# Nanobody substitutions against a halobacterial output domain

The target is the halobacterial output domain-containing protein from Natrialbaceae.

Target sequence: MATEHHRNDIGGNSSTDEQTYVFSPEKAPSLAVVEAVASASETDPTAIPPLYDAIEPDALDATFESASSQPGATRRVSFSYDGFDVTVDGGPAVTVTLE

Starting nanobody, numbered sequentially rather than by an antibody scheme: QVQLQESGGGLVQAGGSLRLSCAASGRTFSDISMGWYRQAPGKEREFVATILSNGLTFYADSVKGRFTISRDNAKNTVYLQMNSLKPEDTAVYYCAASVTLYGKNIFSERSWDYWGQGTQVTVSS

In silico complex, binder last:
């Protein structure tokens, strides 16, 4: 039926692999986080918990807006969300790392 | 639609250096993110390095500080400079490319649309 032959449920035996999602610099960090977590969970973004239960989305977005006025400056914010340790990095791209 | 050709592999003694090249054709190179993966015999293909279309780079922990990925958009080519090579670096090295890498996990093989045929790197002790 399906063309996928090896869907593997490896229960927590992954080594140190992290997931890193990269978004265009215009992407709102709050949206990037929701999309990255939804993708990592293979879940519709509307089905995961609201982001502001974990962090204020407008405050997160505002933290990275000021980076454009300080060339070379890098911003990093870390928090827990939906069972992931989330790290957001600003710069030439919006980067979301999930552990 | 994108064709990738690796070159620069070979035999080298431990501690030595090699520079791999990957030439891309068939599409505008500046819009493409590029990466390197490697596969040792009997092992799964593993991530080595990525360079995004905007120049941002990422490395596997095992190669940080020893390998450098770069790109030359005028030559439609990505490079992997490999220094301080170890026998553990012995593998077939594959070039990969994606036009849609934004929003995807950069460490996942599934995020890459195009793959080269591979070039052998052998590091003798």
């Amino acid at each position: 039926m399906a063309t996928e032959h090896h869907r593997n449920d490896i229960g927590g035996n992954s080594s140190t692999d992290e997931q890193t999602y990269v978004f265009s610099p215009e992407k709102a960090p709050s949206l990037a986080v929701v999309e990255a977590v939804a993708s990592a969970s293979e879940t519709d973004p509307t089905a995961i918990p609201p982001l502001y239960d974990a962090i204020e989305p407008d405050a997160l977005d505002a933290t990275f807006e000021s980076a454009s006025s300080q060339p070379g400056a890098t911003r990093r914010v870390s928090f827990s969300y939906d069972g992931f340790d989330v790290t957001v990095d600003g710069g030439p791209a919006v980067t979301v790392t999930l552990e | 639609q994108v064709q990738l050709q690796e070159s620069g592999g070979g035999l080298v003694q431990a501690g030595g250096s090699l520079r791999l090249s990957c030439a891309a054709s068939g599409r505008t190179f500046s819009d493409i993110s590029m990466g390197w993966y490697r596969q040792a015999p009997g092992k799964e293909r593993e991530f080595v390095a990525t360079i995004l279309s905007n120049g941002l780079t990422f490395y596997a922990d095992s190669v940080k500080g020893r390998f450098t990925i770069s790109r030359d958009n005028a030559k439609n080519t990505v490079y992997l400079q490999m220094n301080s090579l170890k026998p553990e670096d012995t593998a077939v090295y594959y070039c990969a490319a994606s036009v849609t890498l934004y929003g995807k996990n950069i460490f996942s093989e599934r995020s890459w649309d195009y793959w080269g045929q591979g070039t052998q790197v052998t590091v003798s002790s």

All structures and binding effects here are computed, not measured.

## Design 1: N105I and F107M

Both substitutions lie in the binder's CDR3 loop. Asn105 rests against target Gln19 and Tyr21 and hydrogen-bonds to the Thr20 backbone, while Phe107 lies against target Glu18 and Thr20.

Predicted affinity falls sharply from the start, and no reliable binding pose emerges. Isoleucine cannot form side-chain hydrogen bonds, which may matter, but either substitution could be responsible.

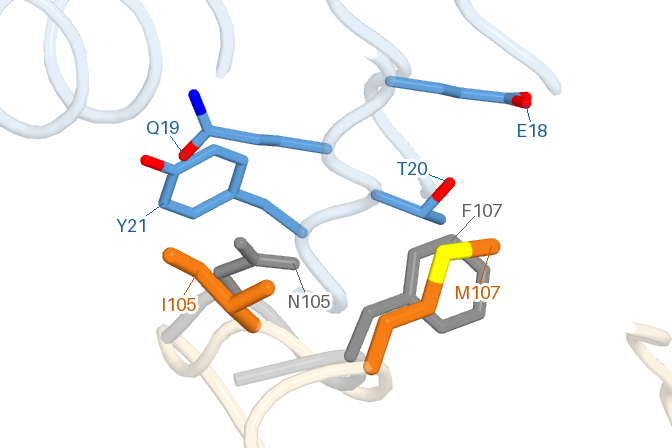
N105I and F107M beside target Glu18 to Tyr21, with old side chains gray, new ones orange and target residues blue. Each close-up shows one of several predicted models, with close polar atoms joined by dashes; the text follows the consensus of the predictions, so the two can differ.

## Design 2: N105V and I106H

Binder Asn105 now changes along with Ile106, which pairs backbone to backbone with target Thr20 and nestles against Thr20 and Val22.

The modelled interface deteriorates severely relative to the start, leaving the nanobody's placement uncertain. Valine removes an amide, and histidine brings a polar ring to a largely nonpolar contact; both are plausible costs.

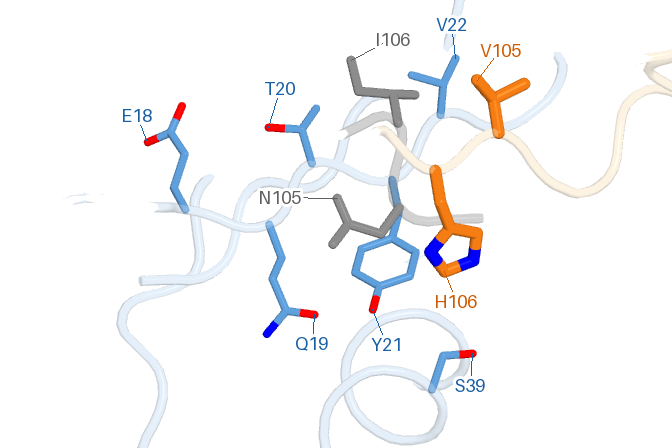
N105V and I106H, overlaid on the earlier pose, near target Glu18 to Val22.

## Design 3: Y102L and F107P

In CDR3, Tyr102 lies across target Val22, Phe23 and Ser24, and Phe107 meets target Glu18 and Thr20.

Compared with the start, predicted affinity decreases greatly. No dependable pose remains. Leucine lacks the broad ring, and proline may distort the backbone beside the paired segment.

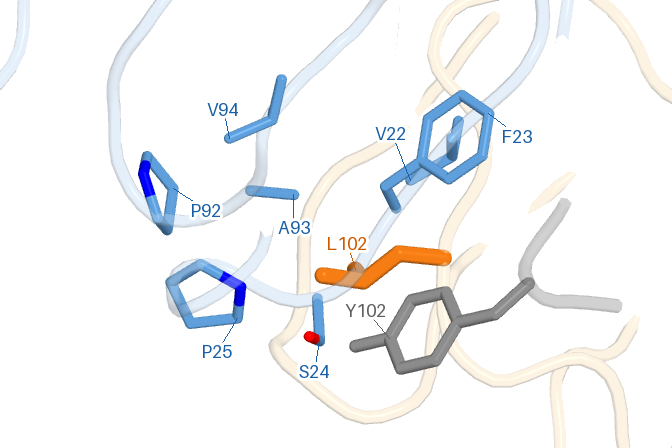
Y102L, overlaid on the earlier pose, near target Val22, Phe23 and Ser24.

## Design 4: F58T and N105V

Phe58, in CDR2, leans on target Val22, while binder Asn105 contacts target Gln19 to Tyr21.

Predicted affinity again falls far below the start, and the binding geometry is unresolved. Threonine may be too small to cover Val22, though the lost amide could also explain the result.

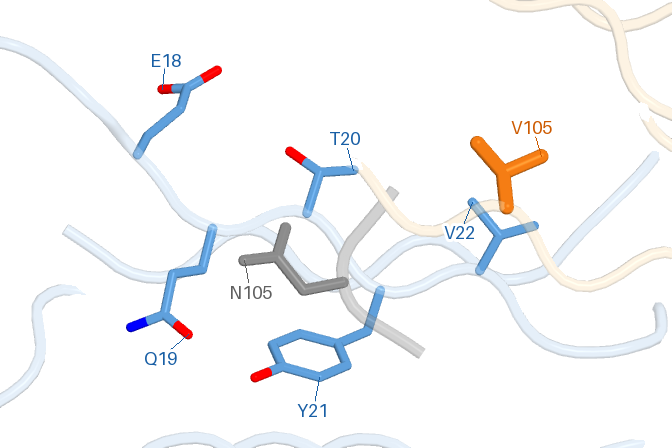
N105V, overlaid on the earlier pose, near target Gln19, Thr20 and Tyr21.

## Design 5: I106V

This substitution trims a methyl group from binder Ile106, which sits against target Thr20 and Val22.

The modelled interface deteriorates, so the start remains the running best. Valine keeps the backbone hydrogen bond and the same neighbours. It may fill the space less snugly, but the contacts alone do not explain the loss.

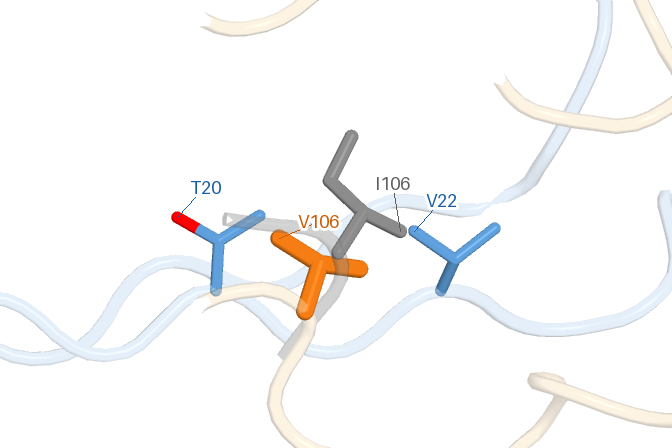
I106V beside target Thr20 and Val22.

## Design 6: F107R

Binder Phe107 holds an uncharged ring against the target's acidic Glu18 and polar Thr20.

With arginine there, predicted affinity rises, and this design becomes the running best. Arg107 still lies along both residues, but adds a salt bridge to Glu18 and a hydrogen bond to Thr20. Its long stem probably preserves the packing while its positive tip complements the polar surface.

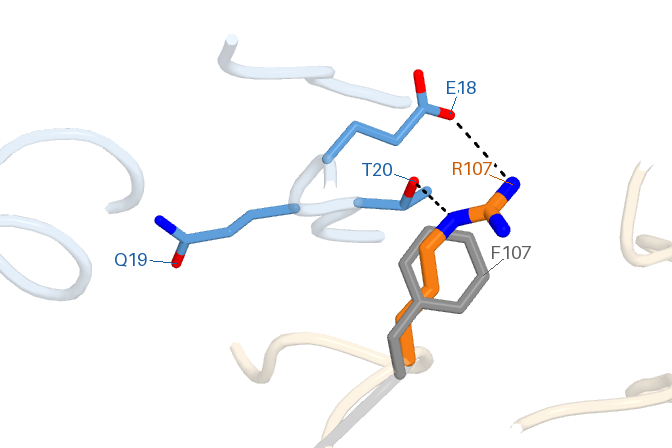
F107R beside target Glu18, Gln19 and Thr20.

## Design 7: L101K and N105D

In CDR3, Leu101 only grazes target Val22, whereas Asn105 engages target Gln19, Tyr21 and the Thr20 backbone.

Predicted affinity decreases steeply, and neither substitution is kept. Both new residues retain the old contacts, but CDR2 Asn54 loses its hydrogen bond to the target's Pro92 backbone. That loss may contribute, as may the cost of placing charged aspartate in the interface.

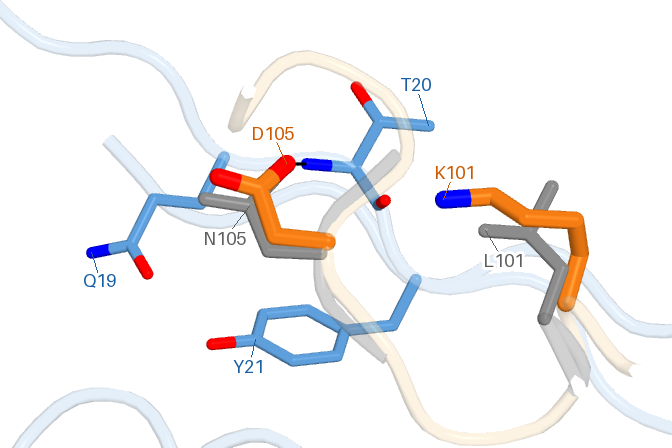
N105D and L101K with target Gln19, Thr20 and Tyr21.

## Design 8: F58L and I106H

In the running best, binder Phe58 touches target Val22 and Thr95, and binder Ile106 touches target Thr20 and Val22.

The modelled interface deteriorates drastically, and the pair is dropped. No convincing pose is found, perhaps because both substitutions disturb the hydrophobic cover over Val22.

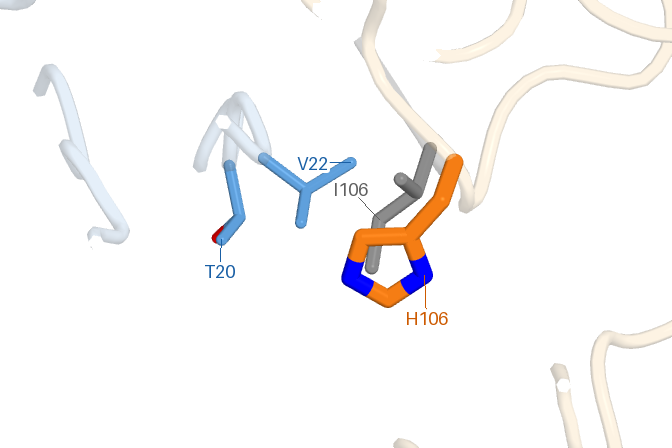
I106H beside target Thr20 and Val22.

## Design 9: K104E and R107Y

CDR3 Lys104 brushes target Thr20, Tyr21 and Val22, while binder Arg107 bonds to target Glu18 and Thr20.

Predicted affinity falls far below the running best. Glu104 remains in light contact, but Tyr107 rests only on Thr20, without the salt bridge or hydrogen bond. Those losses are a likely cause, and extra negative charge in a loop near Glu18 may add to them.

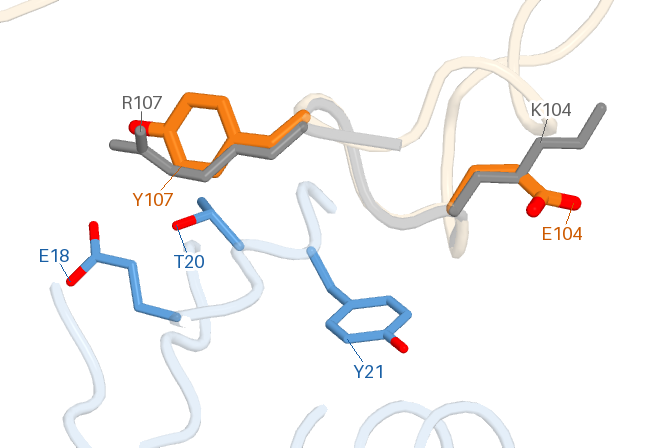
R107Y and K104E with target Glu18, Thr20 and Tyr21.

## Design 10: I32L and I106V

Ile32, in CDR1, has no lasting contact with the target; binder Ile106 sits on target Thr20 and Val22.

Predicted affinity increases, and both substitutions join F107R in the running best. Leu32 stays off the interface and Val106 keeps the old contacts. Binder Arg107 now also reaches target Gln19, while framework Asp61 comes near the like-charged target Glu18.

I106V alone is unfavorable in design 5, so Leu32 may help indirectly, or valine may fit better beside Arg107. No variant separates these explanations.

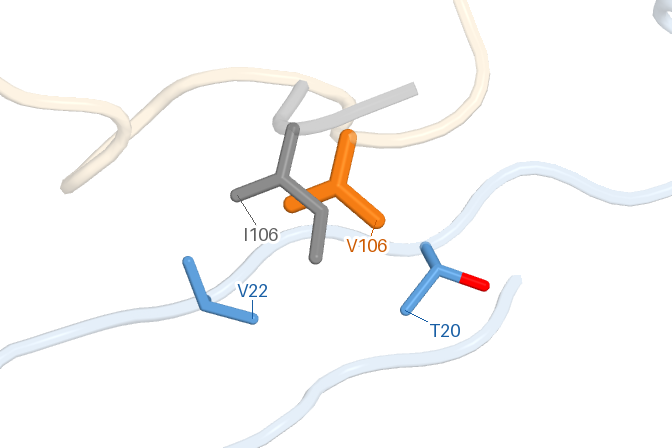
I106V with target Thr20 and Val22.

## Design 11: E109P

Glu109 belongs to CDR3 but does not consistently touch the target.

Predicted affinity is essentially unchanged, and the running best keeps glutamate. Pro109 also stays clear of the target, suggesting that this position tolerates lost charge and a stiffer backbone.

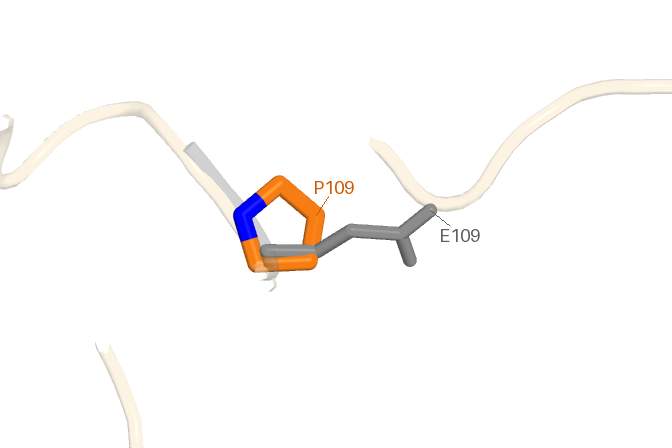
E109P, with no target residue close enough to draw.

## Design 12: F58L and R107N

Binder Phe58 now covers target Thr20, Val22 and Thr95, and binder Arg107 spans target Glu18 to Thr20.

The modelled interface deteriorates, so the running best stands. Leu58 only skims Thr20 and Val22. Asn107 hydrogen-bonds to the Thr20 backbone but offers no salt bridge. Reduced reach at either position, or the lost charge, could account for the decline.

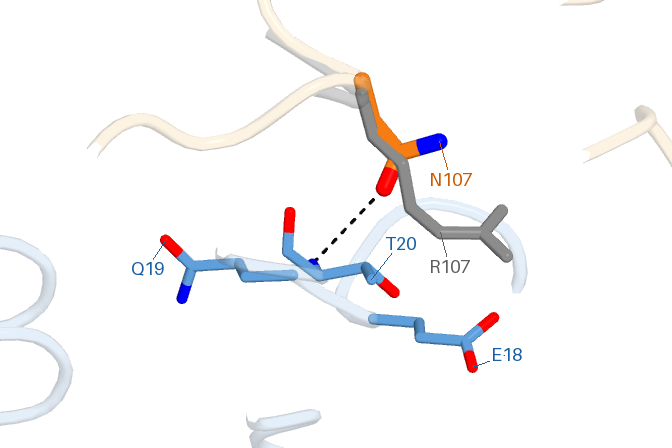
R107N beside target Glu18, Gln19 and Thr20.

## Design 13: R107F

Binder Arg107, the partner of target Glu18 and Thr20, returns to phenylalanine.

Predicted affinity falls sharply, and arginine stays. The ring still touches target Glu18, Gln19 and Thr20, but the salt bridge and hydrogen bond vanish and the pose moves. Together with design 6, this suggests that arginine's advantage comes from its polar bonds, since both residues touch the same surface.

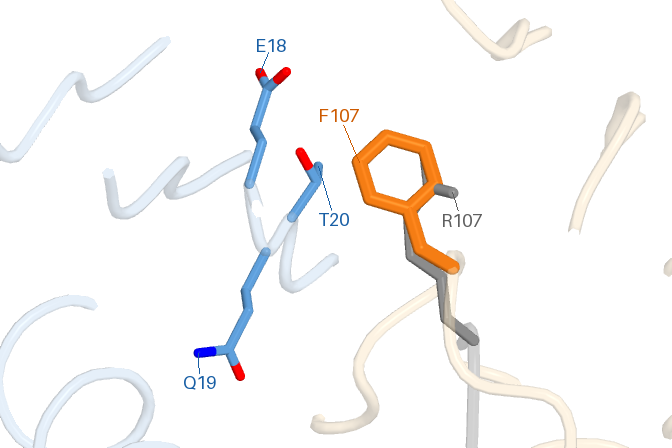
R107F beside target Glu18, Gln19 and Thr20.

## Design 14: Y102F

This substitution removes the hydroxyl from binder Tyr102, which lies over target Val22, Phe23 and Ser24.

Predicted affinity decreases, so tyrosine is retained. Phe102 has the same neighbours, although binder Arg107 loses touch with target Gln19. The hydroxyl may help seat the loop, but no hydrogen bond from it to the target is evident.

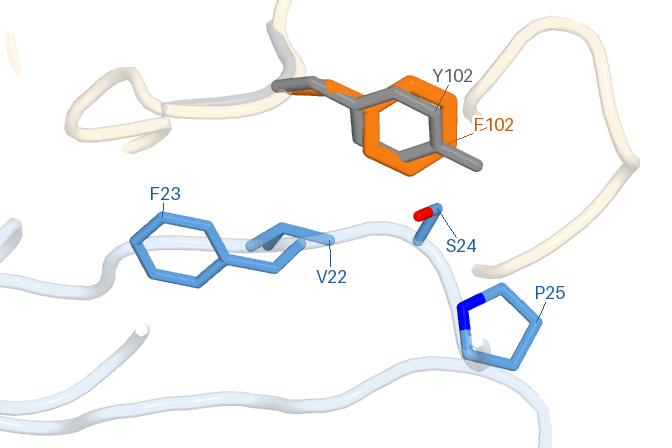
Y102F beside target Val22 to Pro25.

## Design 15: S98A and W112Y

Ser98 and Trp112 lie toward opposite ends of CDR3, neither in sustained contact with the target.

The modelled interface improves, making this the running best. Ala98 and Tyr112 also lie outside the interface, so direct contacts offer no explanation. One or both may favor the loop's bound shape.

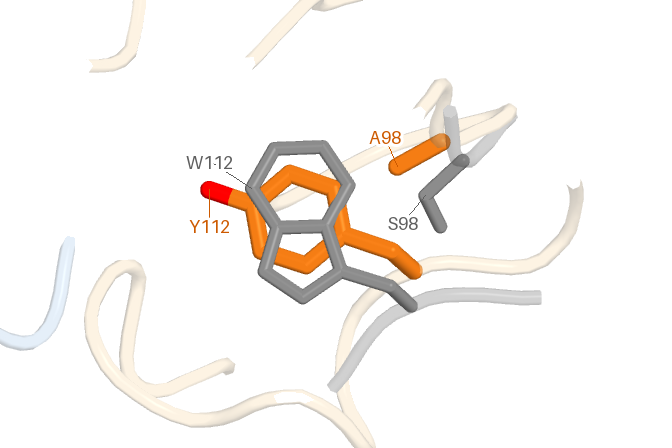
S98A and W112Y, with no target residue close enough to draw.

## Design 16: S33D

Ser33, in CDR1, makes no persistent target contact.

Predicted affinity holds about level, and the substitution is not carried forward. Asp33 does not engage the target either, which probably explains why its charge matters little.

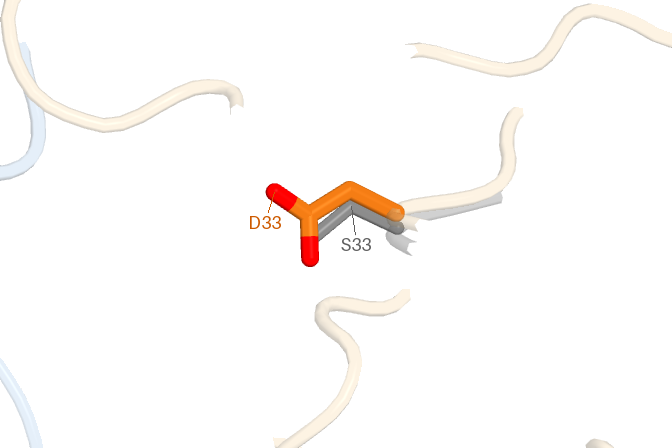
S33D, with no target residue close enough to draw.

## The overall best design

Design 15 is the overall best, combining I32L, S98A, I106V, F107R and W112Y. Its predicted affinity is far above that of the start, and its interface is modelled with confidence.

Final sequence: QVQLQESGGGLVQAGGSLRLSCAASGRTFSDLSMGWYRQAPGKEREFVATILSNGLTFYADSVKGRFTISRDNAKNTVYLQMNSLKPEDTAVYYCAAAVTLYGKNVRSERSYDYWGQGTQVTVSS

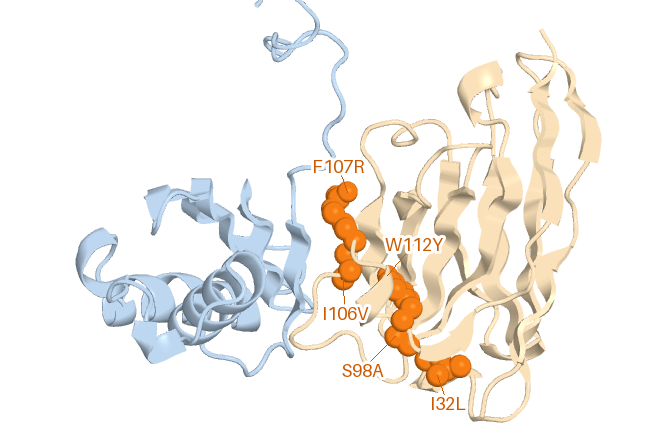
The final complex, with the target pale blue, the binder pale orange and side chains that differ from the start as orange spheres.

## What this target wants from a binder

The predictions favor a CDR3 that runs along the target's strand, with backbone hydrogen bonds from binder Gly103 and Lys104 to target Val22, and from binder Val106 to target Thr20. The clearest side-chain preference is arginine at binder position 107, bonding to target Glu18 and Thr20. At position 102, tyrosine is favored over phenylalanine for covering target Val22 to Ser24.

Evidence from paired substitutions is less certain, but supports an aromatic ring at binder position 58, a neutral amide at 105 and a branched hydrophobic residue at 106. Binder Asn54 also bonds to the target's Pro92 backbone, though no substitution tests it. Away from the interface, the Ala98 and Tyr112 pair is favored.

The predictions argue against removing Arg107's charge and, more tentatively, against shrinking Phe58, replacing Asn105 or placing histidine at position 106.